The binder covers a largely helical surface of a bacterial NIF system FeS cluster assembly NifU N-terminal domain-containing protein. Nonpolar side chains make up much of this surface, with charged residues among them and a strand and loop at one edge. The binder is a 64-residue miniprotein with two helices joined by a loop.

Target sequence: MQKNEYAENTDSLQKPKNMYRMNDPDGSAYIKGLCGDSMEMYLVIQDDFVKETSFFTDGCTVSIACGATVTMLAKGKRVMDVLRLSPADVLAVLPDLPEGNVHCAILAIMTLHKALADYLLSRQA

Starting binder: MEEQKEKIEEALEFLIEVLKNLEFVERREEPGFDGESAEEFKKFYKELAEKLFKAARRMIKEFF

Predicted starting complex, target first:
Amino acid sequence: MQKNEYAENTDSLQKPKNMYRMNDPDGSAYIKGLCGDSMEMYLVIQDDFVKETSFFTDGCTVSIACGATVTMLAKGKRVMDVLRLSPADVLAVLPDLPEGNVHCAILAIMTLHKALADYLLSRQA
Amino acid sequence: MEEQKEKIEEALEFLIEVLKNLEFVERREEPGFDGESAEEFKKFYKELAEKLFKAARRMIKEFF
């Protein structure tokens, strides 16, 4: 296990375990940015908490890092606390993010909030 | 009664957080925030804020 952890460093960064399209989420969203990158977010909500998250992106490794960071920050939070997440919270986790890639953090947060909105609005029939 | 008050408070706090995200988007002039992308994101938060406001207003009406 220890040797595999060292050998898997790059692979772990390129393939987050929650990078997949979820089949039956409580809320989901898709946004395609004008840069051509897209972001998908999927949420399972239980008892007003985010129980499970996943994301998918056809973007670069920075977009993957942003999606992984946003979903990691959201997991285990109350629904209201997820809305308080901002691009600044992503940048705090990824302090070396190039200025030219700040839009990736923004896209990830917007997609997360859109997925949360999908959940909240579907509850208000 | 307490359930409806809690839902109203949740909707209003939600609206406040959405407005904070809108302000953040409007202040950013980063390379990834070109005019069309920023307008699309601003429209998204404005529409979400409107939906939350309508939901909160409905809950207040039902409370009285």

All structures and binding outcomes here are computed, and none has been tested by experiment. Each variant is made from, and compared with, the best design so far, called the baseline. Substitutions are always in the binder.

## Variant 1

The binder bearing p.Asp34Glu is predicted to hold the target about as well as the baseline. Neither acid makes a lasting contact from this position in the binder's loop, so the extra methylene probably has nothing to reach. The starting design remains the baseline.

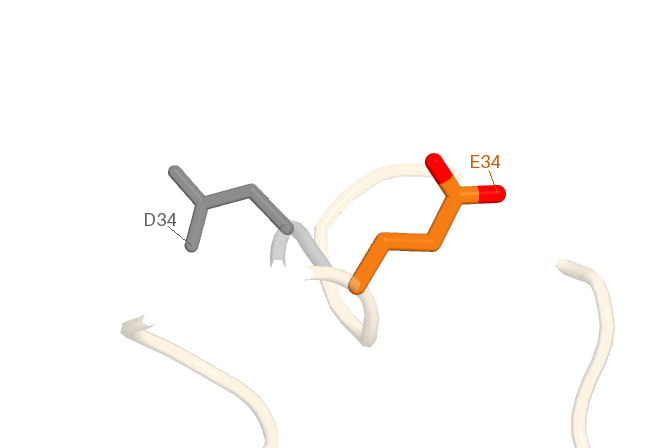
p.Asp34Glu, with the old binder laid onto the new pose, in the close-up colours of gray for the old side chain, orange for the new and blue for target residues, none of which is near enough to draw here. Each close-up shows one of several predicted models, with close polar atoms joined by dashes; the text goes by what most predictions agree on, which may be fewer bonds.

## Variant 2

With p.Glu10Gln and p.Glu17Thr in the first helix, predicted binding is stronger. Glu10 sits near the like charge of target Asp48, whereas neutral Gln10 hydrogen-bonds to Asp48 and Arg123 and rests against Met80 and Leu83. Thr17 gives up a salt bridge to target Arg84 but hydrogen-bonds to the Leu83 backbone and touches both residues. Relief of charge repulsion is a plausible contributor, although the two changes are not separated. Both enter the baseline.

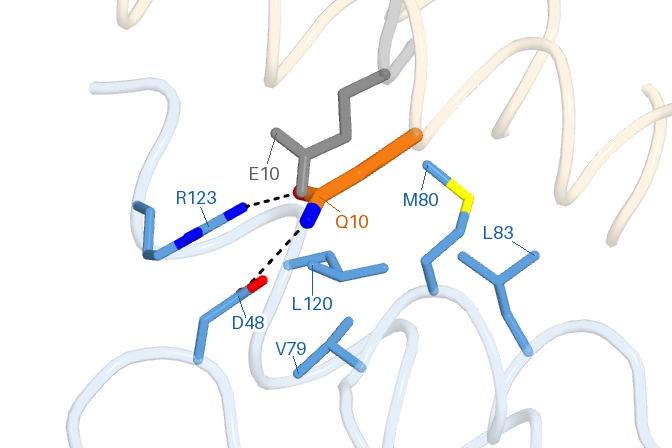
p.Glu10Gln with target Asp48, Met80, Leu83 and Arg123.

## Variant 3

Once p.Glu13Asp is introduced, binding is expected to fall sharply. Glu13, in the first helix, lies along target Met80, Leu83 and Arg84 and forms a salt bridge with the arginine. With Asp13, no reliable complex is predicted. The charge is unchanged, which suggests that the position needs the length of glutamate. The baseline keeps Glu13.

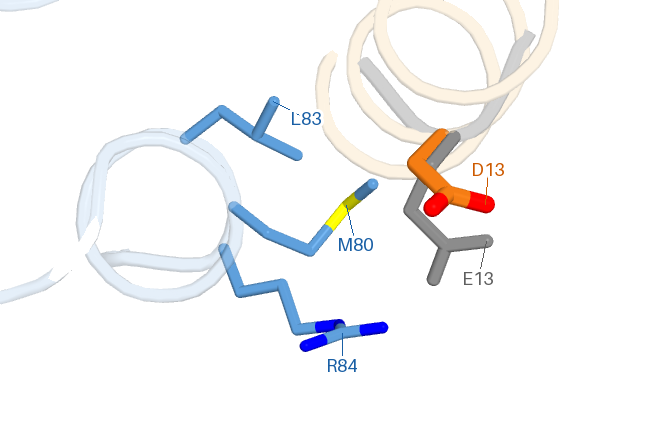
p.Glu13Asp, laid onto the earlier design's pose, with target Met80, Leu83 and Arg84.

## Variant 4

After p.Lys7Leu, p.Phe14Leu, p.Phe24Met and p.Leu48Ala, predicted binding is much weaker. In the baseline's first helix, Lys7 hydrogen-bonds to the target's Arg123 backbone, Phe14 nestles among Leu83, His113, Leu116, Ala117 and Leu120, and Phe24 covers Pro87, Leu91 and Ile106. Binder Leu48 only grazes the target. The variant has no dependable pose, perhaps because two broad aromatic surfaces are removed at once. It is discarded.

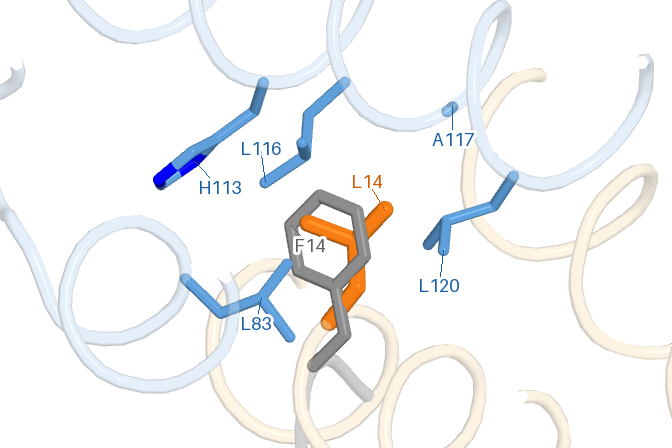
p.Phe14Leu with target Leu83, His113, Leu116, Ala117 and Leu120.

## Variant 5

For p.Gln10Glu, p.Arg28Met, p.Glu40Asp and p.Phe41Ile together, modelled binding gets far worse. Position 10 regains the charge that earlier lay near target Asp48, and the loop loses an arginine that touches target Val102. In the second helix, a shorter acid replaces the one bonded to the target's Leu34 backbone, and isoleucine replaces the ring against His103, Ile106 and Met110. No credible pose emerges to distinguish these effects, and the baseline stands.

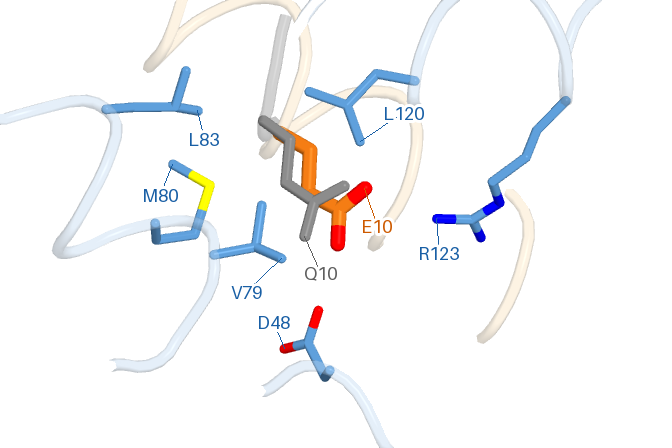
p.Gln10Glu with target Asp48, Met80, Leu83 and Arg123.

## Variant 6

The model suggests that p.Glu9Lys with p.Thr17Ile leaves affinity lower than before. Glu9 only brushes target Met80, and Lys9 makes no persistent contact. Ile17 still touches target Leu83, but it lacks threonine's hydroxyl and loses both the backbone hydrogen bond and the contact with Arg84. The whole binder also shifts, so the loss cannot be assigned to one interaction. Neither substitution is kept.

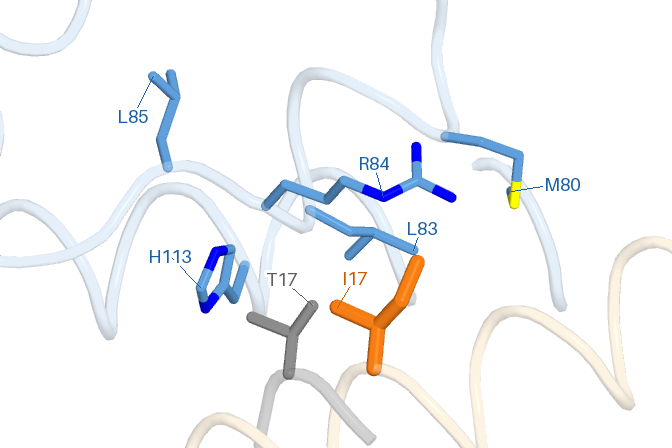
p.Thr17Ile with target Met80, Leu83, Arg84 and His113.

## Variant 7

The binder bearing p.Glu9Ile, p.Glu13Leu, p.Phe24Met and p.Ala55Ile is predicted to bind far less well than the baseline. Glu9 and Ala55 lie at the fringe of the interface. Leu13, however, cannot form the salt bridge to target Arg84, and Met24 offers no ring to Pro87, Leu91 and Ile106. These are the likelier causes, though the binder cannot be placed with confidence. The baseline is unchanged.

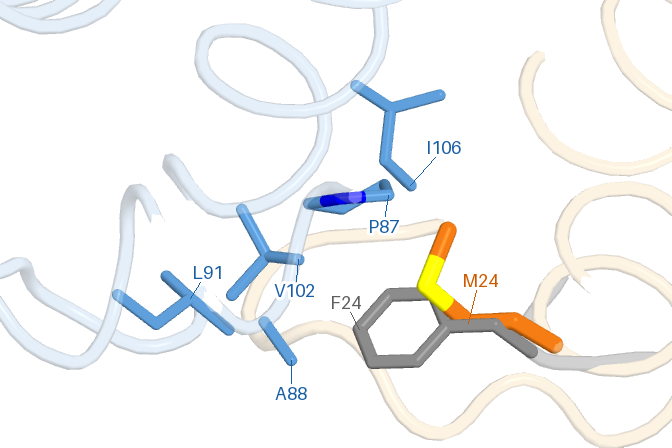
p.Phe24Met, laid onto the earlier design's pose, with target Pro87, Leu91 and Ile106.

## Variant 8

With p.Glu40Gln in place, predicted binding is much stronger. Glu40, in the second helix, lies against target Gly33 and Leu34 and hydrogen-bonds to the Leu34 backbone. Gln40 keeps these contacts and adds a bond to the Lys32 backbone. An amide can donate as well as accept hydrogen bonds, whereas a carboxylate only accepts, which probably makes glutamine the better partner for this stretch of main chain. Gln40 joins the baseline.

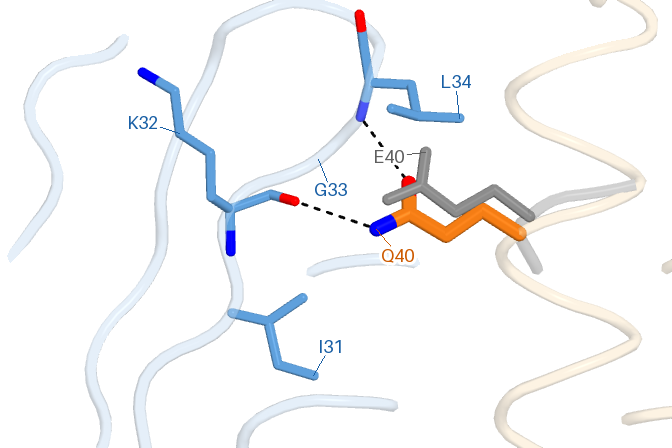
p.Glu40Gln with target Lys32, Gly33 and Leu34.

## Variant 9

Once p.Phe41Tyr is made, binding is expected to stay about level. Either ring sits against target His103, Ile106 and Met110, and the tyrosine hydroxyl adds a hydrogen bond to the His103 backbone. That bond may only repay the cost of taking the hydroxyl out of water. The baseline retains Phe41.

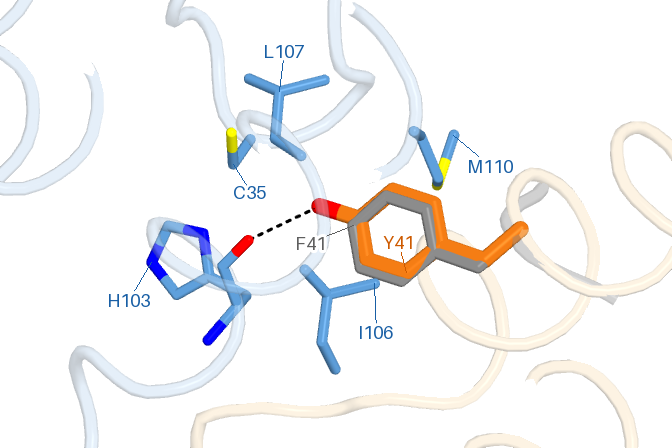
p.Phe41Tyr with target His103, Ile106 and Met110.

## Variant 10

After p.Glu36Leu and p.Phe41Met, both in the second helix, computed binding is far weaker. Leu36 reaches target Ile106 and Leu107, where Glu36 only skims Leu34. Met41 keeps Ile106 but loses His103 and Met110, and binder Thr17 parts from target Leu83. A flexible chain may fill the space at position 41 less well than a ring, although Leu36 could also be responsible. The pair is dropped.

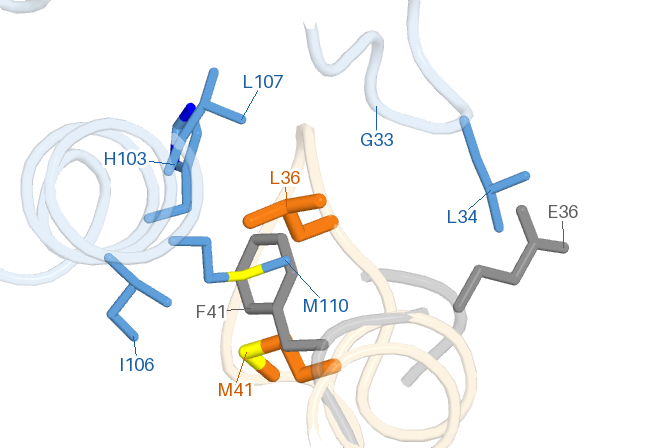
p.Phe41Met and p.Glu36Leu with target Leu34, His103, Ile106, Leu107 and Met110.

## Variant 11

For p.Ala11Ile, p.Arg28Leu, p.Ser37Ile and p.Phe41Tyr together, predicted binding improves. Ile11 reaches target Leu120, which alanine does not, and Ile37 settles against Leu34 and Cys35, which serine hardly touches. Leu28 keeps the contact with target Val102 but forfeits a salt bridge to Glu99. Tyr41 again bonds to the His103 backbone. Since it makes little difference alone, the gain may come from the added nonpolar contact or from the combination. All four enter the baseline.

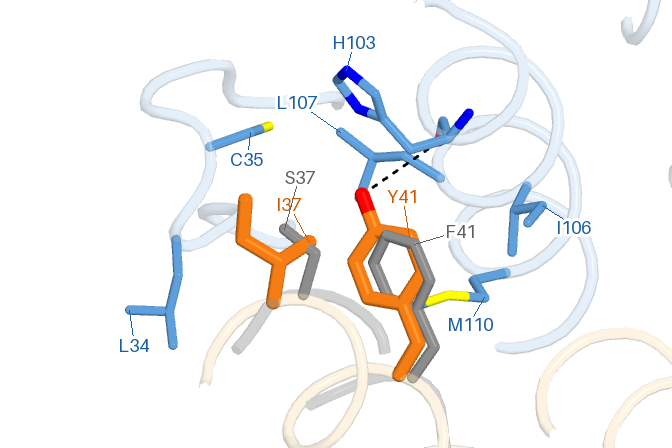
p.Phe41Tyr and p.Ser37Ile with target Leu34, Cys35, His103, Ile106 and Met110.

## Variant 12

The model suggests that p.Glu9Lys, p.Phe14Gly, p.Tyr45Arg and p.Glu62Pro leave affinity far lower than before. Glu9 and Glu62 have little or no contact to lose. Gly14 removes the ring seated between target Leu83 and Leu120, and Arg45 puts a charge where tyrosine meets Met110. Glycine and proline also tend to destabilize helices. Any of these could explain why no convincing complex forms, and none is kept.

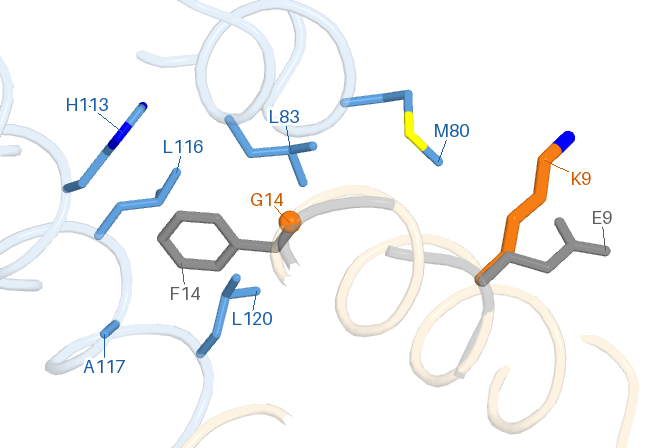
p.Phe14Gly and p.Glu9Lys, laid onto the earlier design's pose, with target Met80, Leu83, His113, Leu116 and Leu120.

## Variant 13

The binder bearing p.Thr17Gln and p.Glu30Leu is predicted to bind about as well as the baseline. Gln17 touches target Leu83 and Arg84 without threonine's backbone hydrogen bond. In the loop, Leu30 contacts target Glu99 and Val102 but loses glutamate's bonds to the Val102 and His103 backbone. These bonds therefore seem dispensable here, unless the changes offset each other. The baseline stays as it is.

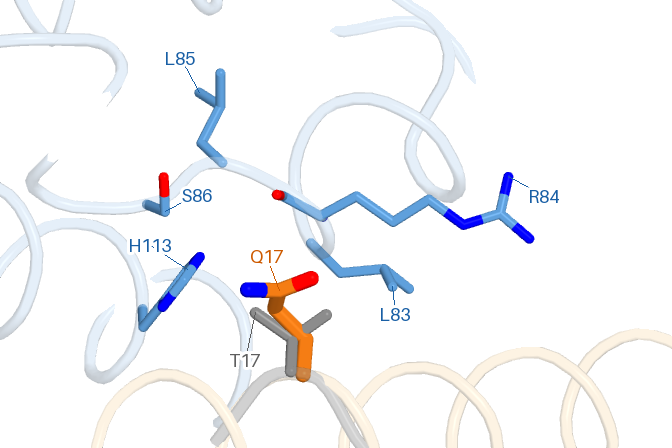
p.Thr17Gln with target Leu83, Arg84 and His113.

## Variant 14

With p.Lys7Trp, p.Glu13Asp, p.Phe24Val and p.Leu48Ser in place, predicted binding is much weaker. Trp7 removes a positive charge near target Arg123, and Ser48 replaces a marginal contact. Val24 is much smaller than the ring spanning target Pro87, Val102 and Ile106. No trustworthy pose results, but Asp13 alone has that effect in an earlier baseline, so little can be learned about the other three. The variant is set aside.

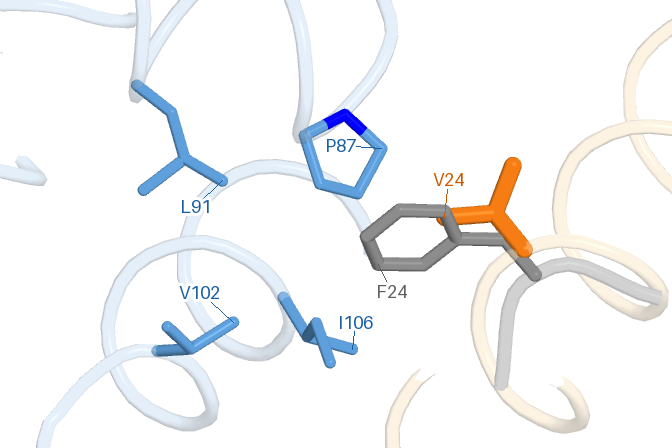
p.Phe24Val with target Pro87, Leu91, Val102 and Ile106.

## Variant 15

Once p.Glu13Gln, p.Phe44Leu, p.Tyr45Val and p.Leu48Ile are combined, binding is expected to drop steeply. Gln13 lies along target Met80, Leu83 and Arg84 but forms no salt bridge. In the second helix, Leu44 keeps target Ile31 and Met110 and loses Lys114, Val45 still touches Met110, and Ile48 meets Met110, His113 and Lys114. These contacts apparently fail to make up for the missing charge and two aromatic rings. The baseline is retained.

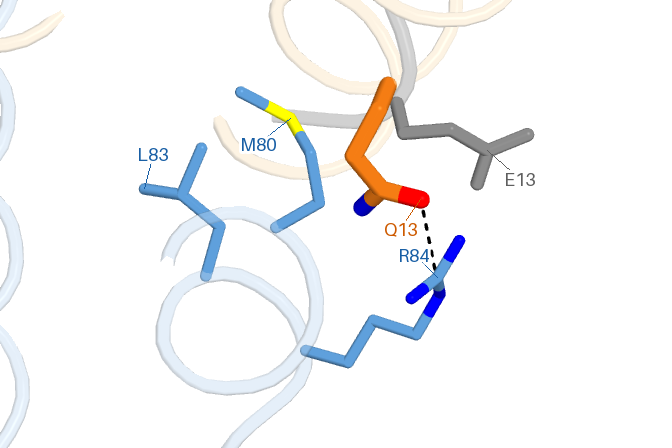
p.Glu13Gln with target Met80, Leu83 and Arg84.

## Variant 16

After p.Asn21Ala, predicted binding is stronger. Asn21, in the first helix, touches target Ser86, whereas Ala21 rests on Pro87. Elsewhere, binder Phe24 exchanges target Val102 for Leu91, Phe33 regains Ile106, and Gln10 takes over from Ile11 against Leu120. A small, helix-favoring side chain probably lets the binder seat more comfortably. Ala21 is carried into the baseline.

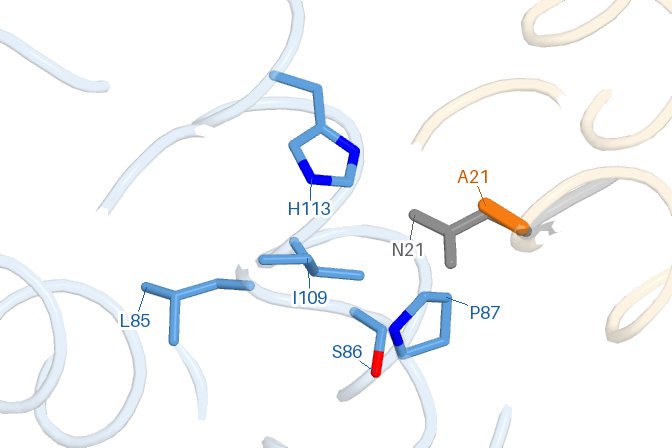
p.Asn21Ala with target Ser86, Pro87 and His113.

## Variant 17

For p.Lys7Asp with p.Ala21Tyr, modelled binding gets much worse. Asp7 trades lysine's contact and backbone hydrogen bond with target Leu120 for a salt bridge to Arg123. Tyr21 leaves Pro87, touches Ser86 and His113, and bonds to the Arg84 and Leu85 backbone. Meanwhile, binder Gln10 loses its contact with target Leu83, and Thr17 its hydrogen bond. The bulky ring may disturb the seating of the helix, though Asp7 could contribute. Neither is adopted.

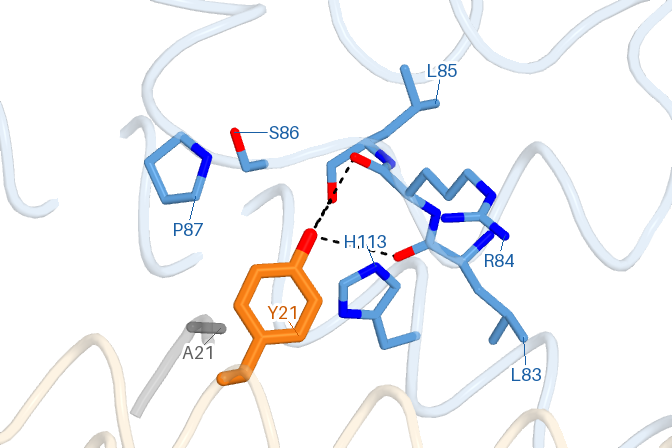
p.Ala21Tyr with target Arg84, Leu85, Ser86, Pro87 and His113.

## The final design

The best design is variant 16, which has a confidently modelled interface and is predicted to bind far better than the starting binder. It carries p.Glu10Gln, p.Ala11Ile, p.Glu17Thr, p.Asn21Ala, p.Arg28Leu, p.Ser37Ile, p.Glu40Gln and p.Phe41Tyr.

Final binder: MEEQKEKIEQILEFLITVLKALEFVERLEEPGFDGEIAEQYKKFYKELAEKLFKAARRMIKEFF

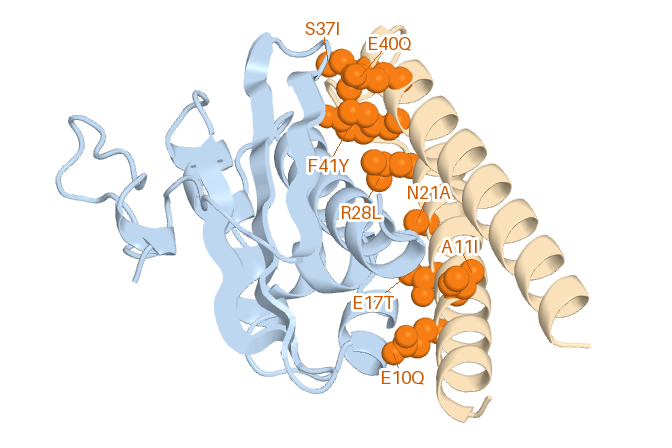
The final complex, with the target in pale blue, the binder in pale orange and side chains that differ from the start as orange spheres.

The predictions favor a binder whose aromatic rings cover the target's nonpolar surface: Phe14 between target Leu83 and Leu120, Phe24 over Pro87 and Leu91, phenylalanine or tyrosine at position 41 against Ile106 and Met110, and Phe44 and Tyr45 around Met110. Every variant that removes one of these rings fares much worse, though always with other substitutions present.

Single substitutions give the clearest evidence, favoring glutamine at binder position 40 beside the target's Lys32 and Leu34 backbone, full-length glutamate at 13 beside Arg84, and alanine at 21 against Pro87. Combined substitutions also support a neutral amide at 10 near target Asp48, threonine or glutamine at 17, and isoleucine at 37 against Leu34 and Cys35. The predictions argue against shortening Glu13 and, less directly, against removing its charge, putting an acid at 10, crowding position 21 or giving up the aromatic rings.